Designing an antibody Fv against RibT

An arginine on a strand of protein RibT lies amid the site studied here, with a lysine-bearing loop to one side and a hydrophobic patch to the other. All structures and binding effects below are model predictions, not laboratory results.

Target: MLIRYKKSYEKIAMGLLSFVPSEKEIKVLLQTIRKYEEDEKWQLFLWKNGDDIIGVVGIHFKNDHEAEIEHISVNPSYRAQGVGRAIILALGTALGEDVRVVPSAAIKSYFENCFREEEKETKD

Starting Fv: VH: QVQLQQSGAELSKPGASVKMSCKASGYTFIGYYMHWIKQRPGQGLEWIGYISPIIGLIEYNQNFKDKATLTADKSSSTAYMELSSLTSEDSAVYYCARDYKGLLYWGQGTTLTVSS VL: DIQLTQSPSSLAVSAGDNVTMSCKSSQSLLDSNDKKDMLAWYQQKPGQSPKLLIYWASNRESGVPDRFTGSGSGTDFTLTISRVQVEDLAIYYCHQFYDTPTFGGGTKLEIK

Here is the predicted structure of the unmutated complex.
């Protein structure tokens, strides 16, 4: 389920964000987390599974009707279990019909892969 | 100027429900979380929960998750709190507060009196 | 949850006195990356709602007189009021926003 980012989650959120290629440098990562903390148009959420926080998603409101996904990451141990897809669908549901959710250029491939059925399990 | 205008005082009977409102102006209502806080007479401040108007995320204090229901109406910039199964312990002033970077900016409060 | 313990619970002083009150947290509120403590102080005058005085432990909110001073870091925080005035009669609360919000029990200031 989606939950609000809080300062207490900073280390976990930074750890998850560090899997995003643009966020590998600690200086860039700190600037990113600060933007989510200080700019109301930039909002960071975590994905909670039981007591574990296994995902992170950051959105940028381009305007009142469009939210762009700027960052998304899932704990590698939970990959290939549909978590990324679940996060994106939960964002769409939560934002409702008035706000369109779109991927940024940087995450477009990830976004498209979340909704692509891989046929490797049906034919080898 | 940020303003939170809360609904008027309520007098209720035990076992009833009450719904109070908090109308926001002077900021982008949907961009910020709205908190609710309880203060019984002569007592301190007790956090009830918050709601995000834009994403509909809600977090409750464990003690209030079966007592309080938080909702928001984006079109009227109004947050609501409903309290159910009222008892004398629910008699208090209830505040809404806008969350700005974790800092709280408070409405004037709604006084609820529950008496038999 | 993070517990905040305020002391004293109440005090009475004469106008012109200096006053110090304490807020202690069950765990650190410091973000070492930003060197900011996620702690605020609020003033609640009789019959009014709480009003923000101090944020990040030591930063005065706009319009707050400079006789209000916040200090401390980590787990131990102090609000000092220099030359207390009659209008400072209030209950003062600390508040943490490091995690799920919690408040201290308050310190009631009376002016004799």
């Amino acid at each position: 389920m989606l939950i609000r980012y809080k300062k207490s989650y900073e280390k976990i959120a930074m750890g998850l964000l560090s899997f995003v290629p643009s966020e590998k440098e600690i200086k860039v990562l700190l600037q990113t987390i600060r933007k989510y903390e200080e700019d109301e148009k930039w909002q960071l959420f975590l994905w909670k599974n039981g007591d574990d926080i296994i995902g992170v998603v950051g959105i940028h409101f381009k305007n009142d009707h469009e939210a762009e996904i700027e960052h998304i990451s899932v704990n590698p141990s939970y990959r290939a279990q549909g978590v990324g897809r679940a996060i994106i669908l939960a964002l769409g549901t939560a934002l409702g019909e008035d706000v369109r959710v779109v991927p940024s250029a940087a995450i477009k491939s990830y976004f498209e892969n979340c909704f692509r059925e891989e046929e490797k399990e049906t034919k080898d | 100027q940020v303003q939170l205008q809360q609904s008027g005082a309520e007098l209720s009977k035990p076992g009833a429900s009450v719904k109070m409102s908090c109308k926001a102006s002077g900021y982008t209502f949907i961009g910020y979380y709205m908190h609710w806080i309880k203060q019984r007479p002569g007592q301190g401040l007790e956090w009830i929960g918050y709601i995000s108007p834009i994403i509909g995320l809600i977090e409750y204090n464990q003690n209030f998750k079966d007592k309080a229901t938080l909702t928001a109406d984006k079109s009227s910039s109004t947050a609501y709190m409903e309290l159910s199964s009222l008892t004398s312990e629910d008699s208090a002033v209830y505040y809404c507060a806008r969350d700005y970077k974790g800092l709280l900016y408070w409405g004037q409060g709604t006084t609820l009196t529950v008496s038999s | 949850d993070i517990q905040l313990t305020q002391s004293p619970s109440s005090l009475a002083v004469s106008a012109g006195d200096n006053v110090t009150m304490s807020c202690k947290s069950s765990q650190s509120l410091l973000d070492s990356n930003d060197k900011k403590d996620m702690l605020a102080w609020y003033q609640q005058k009789p019959g009014q709602s709480p009003k923000l005085l101090i944020y990040w432990a030591s930063n005065r909110e706009s319009g707050v007189p400079d006789r209000f001073t916040g200090s401390g870091s980590g787990t131990d925080f102090t609000l000092t009021i220099s030359r207390v005035q009659v209008e400072d009669l209030a209950i003062y609360y600390c508040h943490q926003f490091y995690d799920t919000p919690t408040f201290g029990g308050g310190t009631k200031l009376e002016i004799k």

Heavy and light chain residues carry the prefixes H: and L:, target residues carry none, and numbering is sequential along each chain. Initially the heavy chain meets Arg4, Glu40 and the patch around Phe45, Phe61 and Leu95, while the light chain holds the loop from Lys6 to Ser8. Each mutant is built on, and compared with, the best design so far.

1. L:Asp99His ranks about the same and is not kept. In CDR-L3, histidine preserves the hydrogen bond and packing with Ser8 but gives up the salt bridge to Lys6. That bridge may be dispensable, or offset by a new one between H:Arg98 and Glu40.

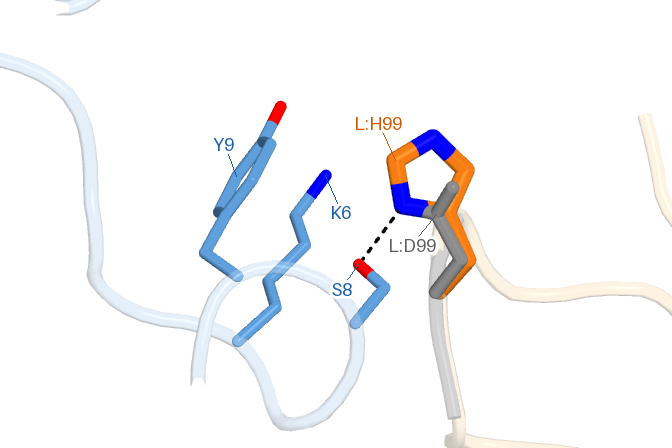
L:Asp99His near Lys6 and Ser8, with the old side chain gray, the new one orange and target residues blue. Dashes in these pictures mark polar contacts in a single prediction; the description keeps to bonds found in a majority of the models.

2. H:Ile54Gly is predicted to bind far more weakly, with no reliable pose, and is dropped. This CDR-H2 isoleucine rests against Phe61 and Leu95. Glycine probably both uncovers the hydrophobic patch and loosens the loop.

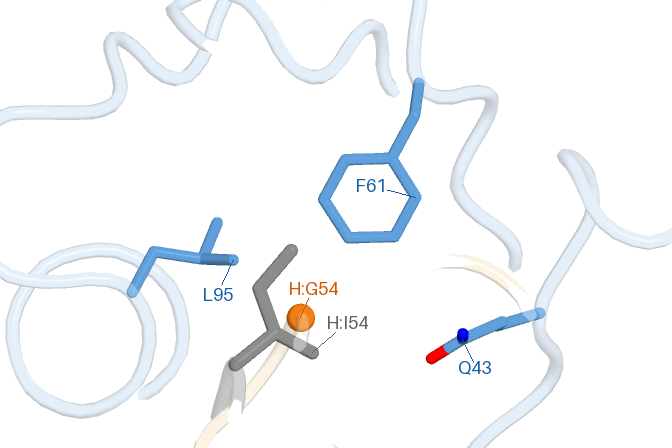
H:Ile54Gly with Gln43, Phe61 and Leu95.

3. L:Asp31Trp ranks far worse and is discarded. The CDR-L1 aspartate forms a salt bridge with Lys7, close to Glu10 and Glu37. The mutant cannot be placed confidently, perhaps because an indole is too large for this polar spot.

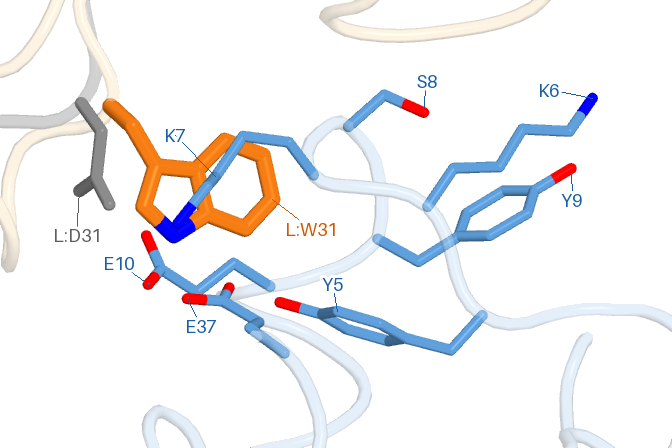
L:Asp31Trp laid onto the earlier pose, near Lys7, Glu10 and Glu37.

4. L:Asp31Ser is expected to be a stronger binder and becomes the best design so far. Serine trades the salt bridge for hydrogen bonds to Lys7 and Glu10. Although L:Lys36 also loses its bridge to Glu38, removing a negative charge beside Glu10 and Glu37 seems to outweigh these costs.

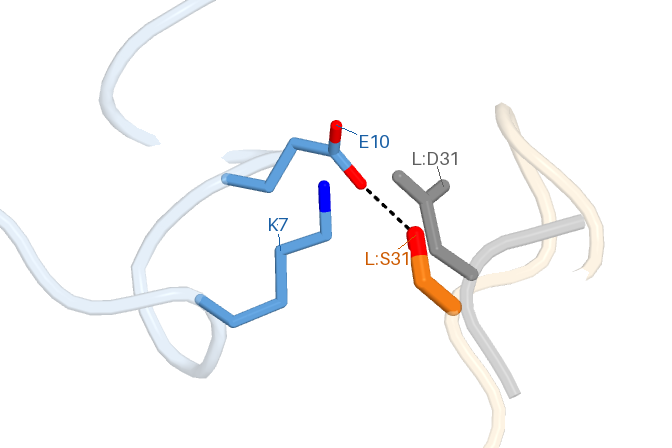
L:Asp31Ser with Lys7 and Glu10.

5. For H:Tyr32Arg + L:Ser31Thr + L:Thr100Arg the predicted effect is negative, and the set is rejected. H:Arg32 replaces tyrosine's packing and hydrogen bond at Glu40 with a salt bridge. L:Thr31 lacks serine's hydrogen bonds, and L:Arg100 only grazes Lys6, where threonine makes a hydrogen bond. These losses may outweigh the new bridge, but their shares cannot be separated.

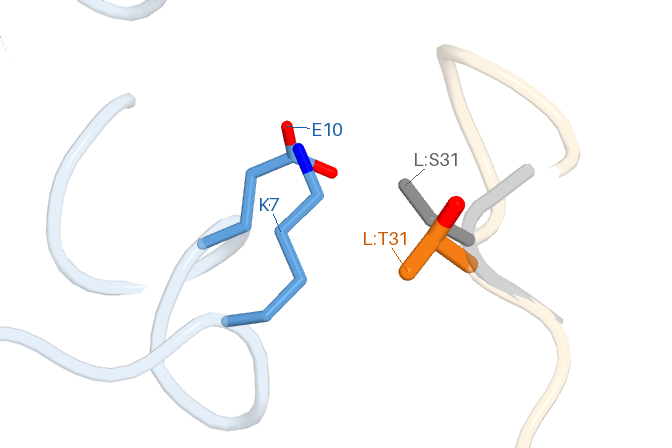
L:Ser31Thr with Lys7 and Glu10.

6. L:Tyr98Met ranks worse, so tyrosine stays. Both residues lie against Lys7 and Ser8 and make a backbone hydrogen bond with Ser8. The contacts do not explain the difference, though a rigid ring may support this loop better than a flexible chain.

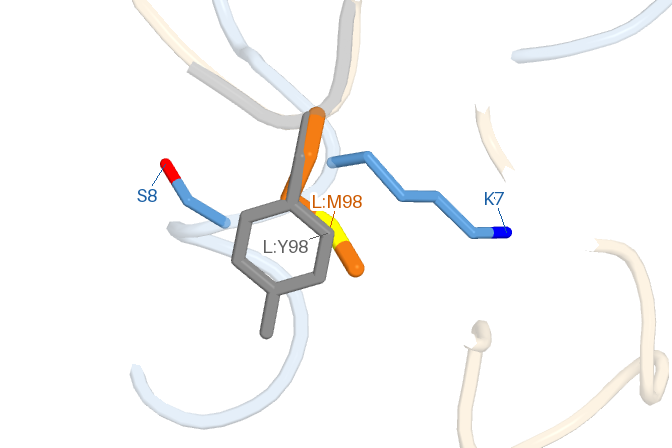
L:Tyr98Met with Lys7 and Ser8.

7. L:Asp34Ser is predicted to bind more tightly and is carried forward. The CDR-L1 aspartate bridges to Lys7 and Arg34 but sits near Glu37, whereas serine just brushes Arg34. Relief of repulsion is again plausible. The interface also shifts: H:Phe29 gains Glu40, Lys41 and Phe61, H:Ile54 leaves Phe61, and L:Ser31 loses its bond to Glu10.

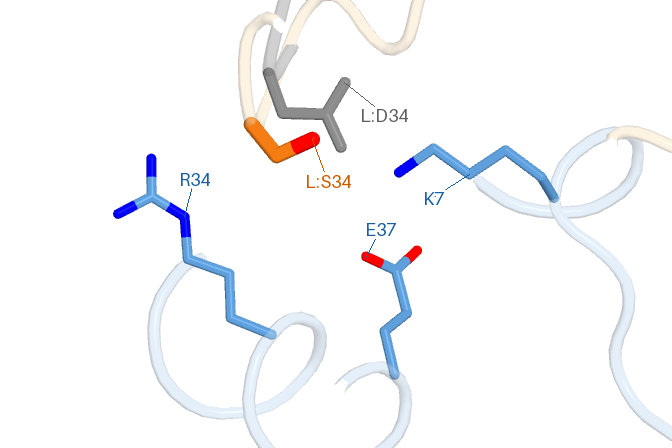
L:Asp34Ser with Lys7, Arg34 and Glu37.

8. L:Asn33Tyr is expected to be a far weaker binder and is set aside. Asparagine, in CDR-L1, touches the helix residue Leu30 and has a backbone-mediated hydrogen bond with Arg34. No dependable pose emerges with tyrosine, which may simply not fit.

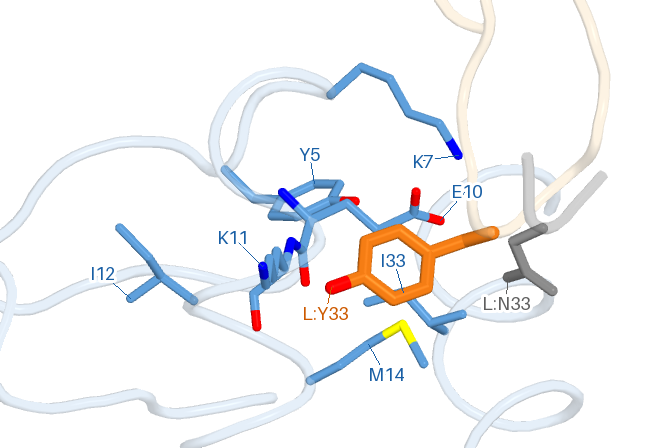
L:Asn33Tyr laid onto the earlier pose, near Lys7, Glu10 and Met14.

9. H:Lys101Arg + L:Asp99Tyr ranks far worse, with no trustworthy pose, and neither substitution is kept. The CDR-H3 lysine packs against Glu38 and hydrogen bonds to its backbone, while the aspartate engages Lys6 and Ser8. Histidine is tolerated at L:99, so lost charge alone is an unlikely cause. Either larger side chain could crowd the interface.

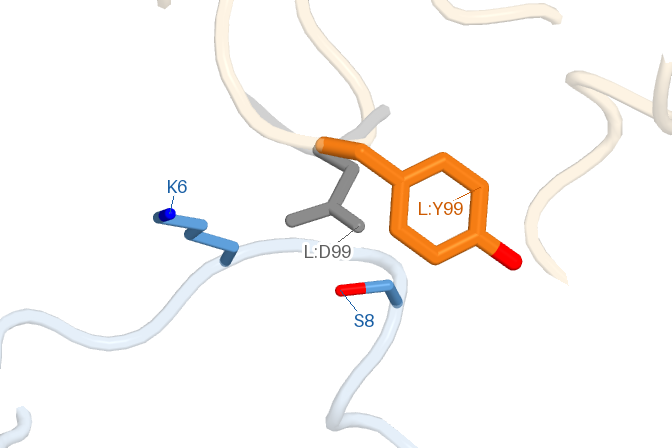
L:Asp99Tyr laid onto the earlier pose, near Lys6 and Ser8.

10. H:Ile30Thr has a negative predicted effect, so isoleucine remains. In CDR-H1 it lies against Phe61 and Asp64, whereas threonine merely skims Gln43. H:Phe29 loses its contacts too, and renewed contacts from H:Tyr32 and H:Ile54 apparently do not compensate.

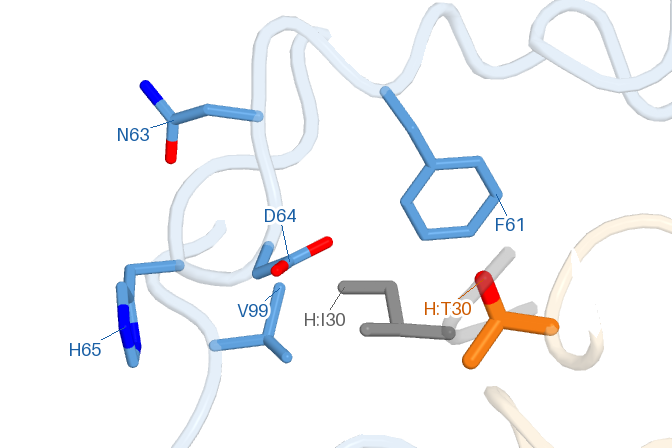
H:Ile30Thr with Phe61, Asp64 and Val99.

11. H:Asp99Gln is predicted to bind far more weakly and is abandoned. This CDR-H3 aspartate forms a salt bridge with Arg4, which is flanked by H:Tyr33 and H:Tyr50. With neutral glutamine the pose becomes uncertain, suggesting that the partly enclosed arginine needs a countercharge.

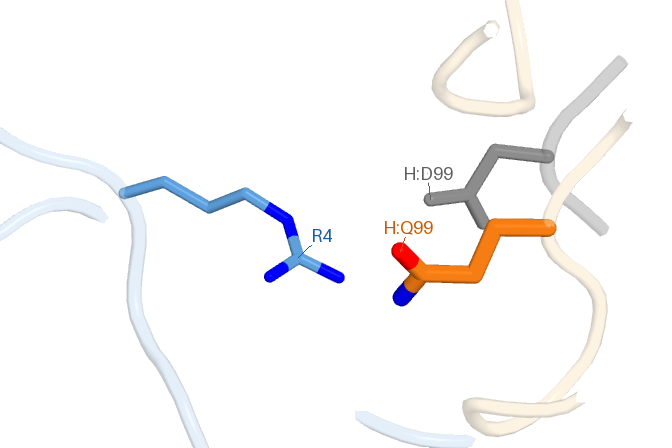
H:Asp99Gln with Arg4.

12. H:Tyr27Asp + H:Ile30Leu + H:Asp99Thr ranks worse and is not retained. Position H:27 makes no lasting contact with either residue, leucine loses Phe61 and only grazes Asp64, and threonine gives up the Arg4 bridge. A pose survives without that bridge, but the decline cannot be assigned to any one substitution.

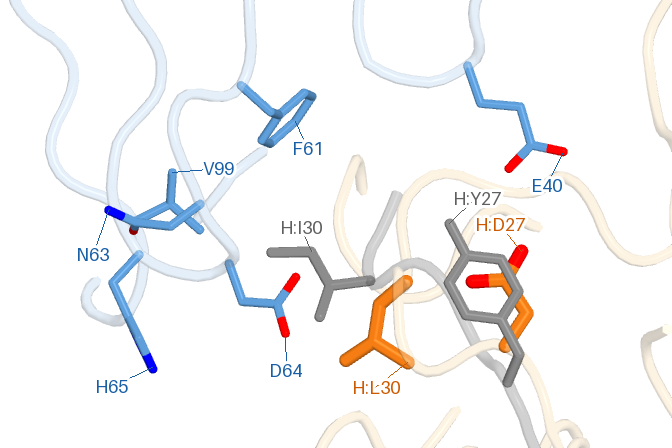
H:Ile30Leu and H:Tyr27Asp with Glu40, Phe61 and Asp64.

13. For H:Gly31Leu + H:Ile54Ala + H:Asp99Glu the predicted effect is positive, giving a new best design so far. Leucine keeps glycine's backbone hydrogen bond with Gln43 and takes over from H:Phe29 against Glu40, Lys41 and Phe61. Alanine reaches Phe61, whereas isoleucine by now only brushes Ala94, Leu95 and Val99. Glutamate preserves the Arg4 bridge. Better packing may explain the gain, though no substitution is isolated.

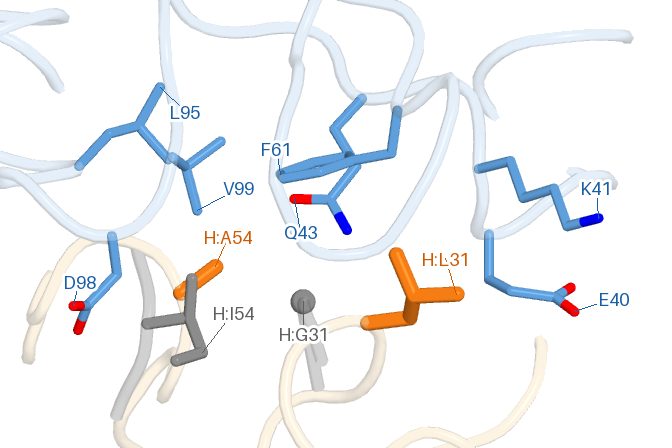
H:Gly31Leu and H:Ile54Ala with Glu40, Lys41, Gln43, Phe61 and Leu95.

14. H:Tyr50Phe is expected to be a weaker binder, so tyrosine is retained. Both CDR-H2 rings lie against Arg4, and the only contact lost is between H:Ile30 and Phe61. The contacts leave the hydroxyl's value unexplained.

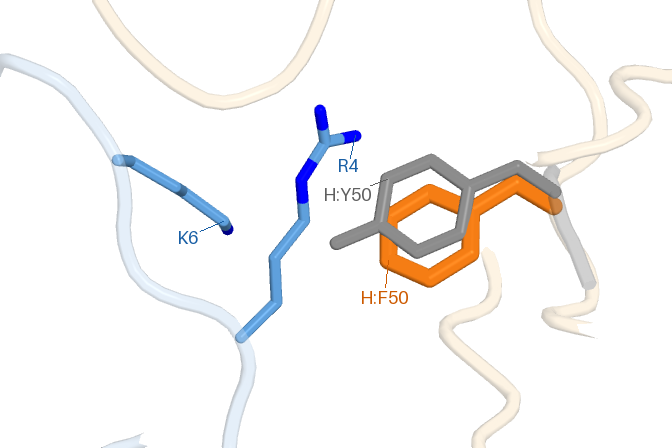
H:Tyr50Phe with Arg4 and Lys6.

15. H:Ser52Phe + L:Tyr98Phe ranks better, and both substitutions are kept. Serine has no stable contact, whereas H:Phe52 covers Gln43 and Phe45 on the target's strands. L:Phe98 preserves tyrosine's packing and backbone bonds with Lys7 and Ser8. The added aromatic packing may outweigh lost hydrogen bonds to Gln43 and Leu95, but neither substitution is tested alone.

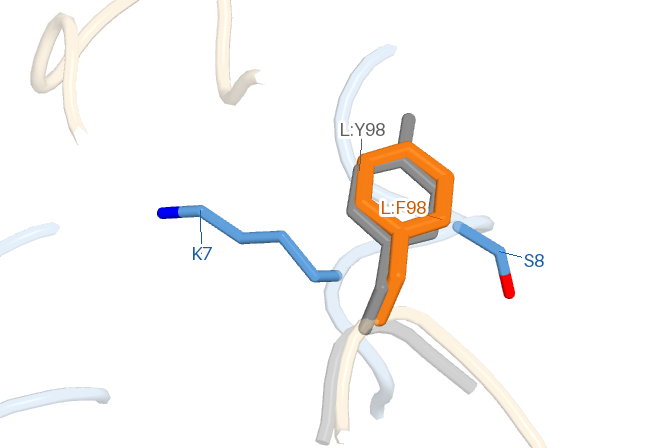
L:Tyr98Phe with Lys7 and Ser8.

16. H:Tyr33Ile + L:Phe98Gly is predicted to bind far more weakly and is rejected. It removes the ring beside Arg4 and the ring against Lys7 and Ser8, and no convincing pose remains. Either loss could be responsible.

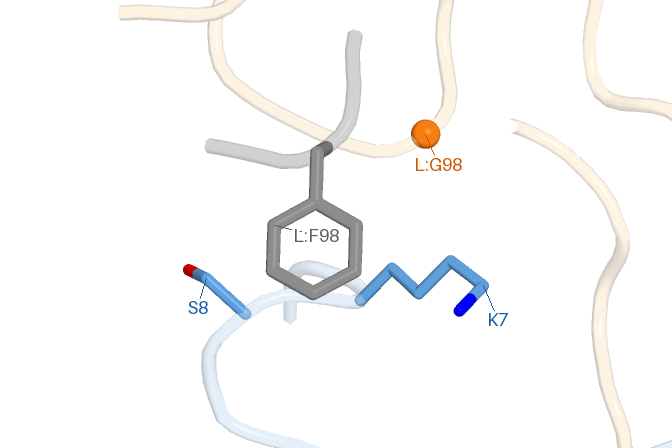
L:Phe98Gly with Lys7 and Ser8.

The best design overall is mutant 15, which ranks far better than the start and has a confidently predicted interface. It carries H:Gly31Leu + H:Ser52Phe + H:Ile54Ala + H:Asp99Glu + L:Asp31Ser + L:Asp34Ser + L:Tyr98Phe.

Final Fv: VH: QVQLQQSGAELSKPGASVKMSCKASGYTFILYYMHWIKQRPGQGLEWIGYIFPAIGLIEYNQNFKDKATLTADKSSSTAYMELSSLTSEDSAVYYCAREYKGLLYWGQGTTLTVSS VL: DIQLTQSPSSLAVSAGDNVTMSCKSSQSLLSSNSKKDMLAWYQQKPGQSPKLLIYWASNRESGVPDRFTGSGSGTDFTLTISRVQVEDLAIYYCHQFFDTPTFGGGTKLEIK

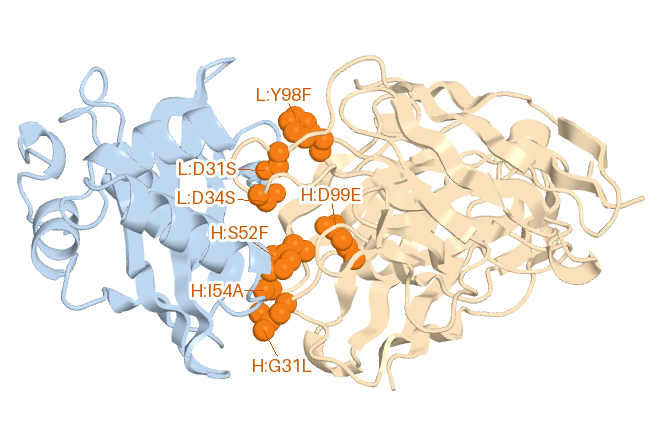
The final complex, with the target pale blue, the binder pale orange and side chains that differ from the start as orange spheres.

What does RibT want from a binder? At Arg4, the predictions favor a carboxylate at H:99, with tyrosines at H:33 and H:50. Over Phe45, Phe61 and Leu95 they favor hydrophobic cover: the best design uses H:Leu31, H:Phe52, H:Ala54, H:Ile55 and H:Leu57, and retains H:Ile30. Along Lys6 to Ser8 they favor an aromatic ring at L:98, with polar partners such as H:Glu59, L:Asp99 and L:Thr100 nearby. In CDR-L1, small neutral serines are preferred at L:31 and L:34, even at the price of salt bridges.

The predictions argue against acidic residues near Glu10 and Glu37, bulky rings at L:31 or L:33, glycine at H:54, and leaving Arg4 without its acidic partner.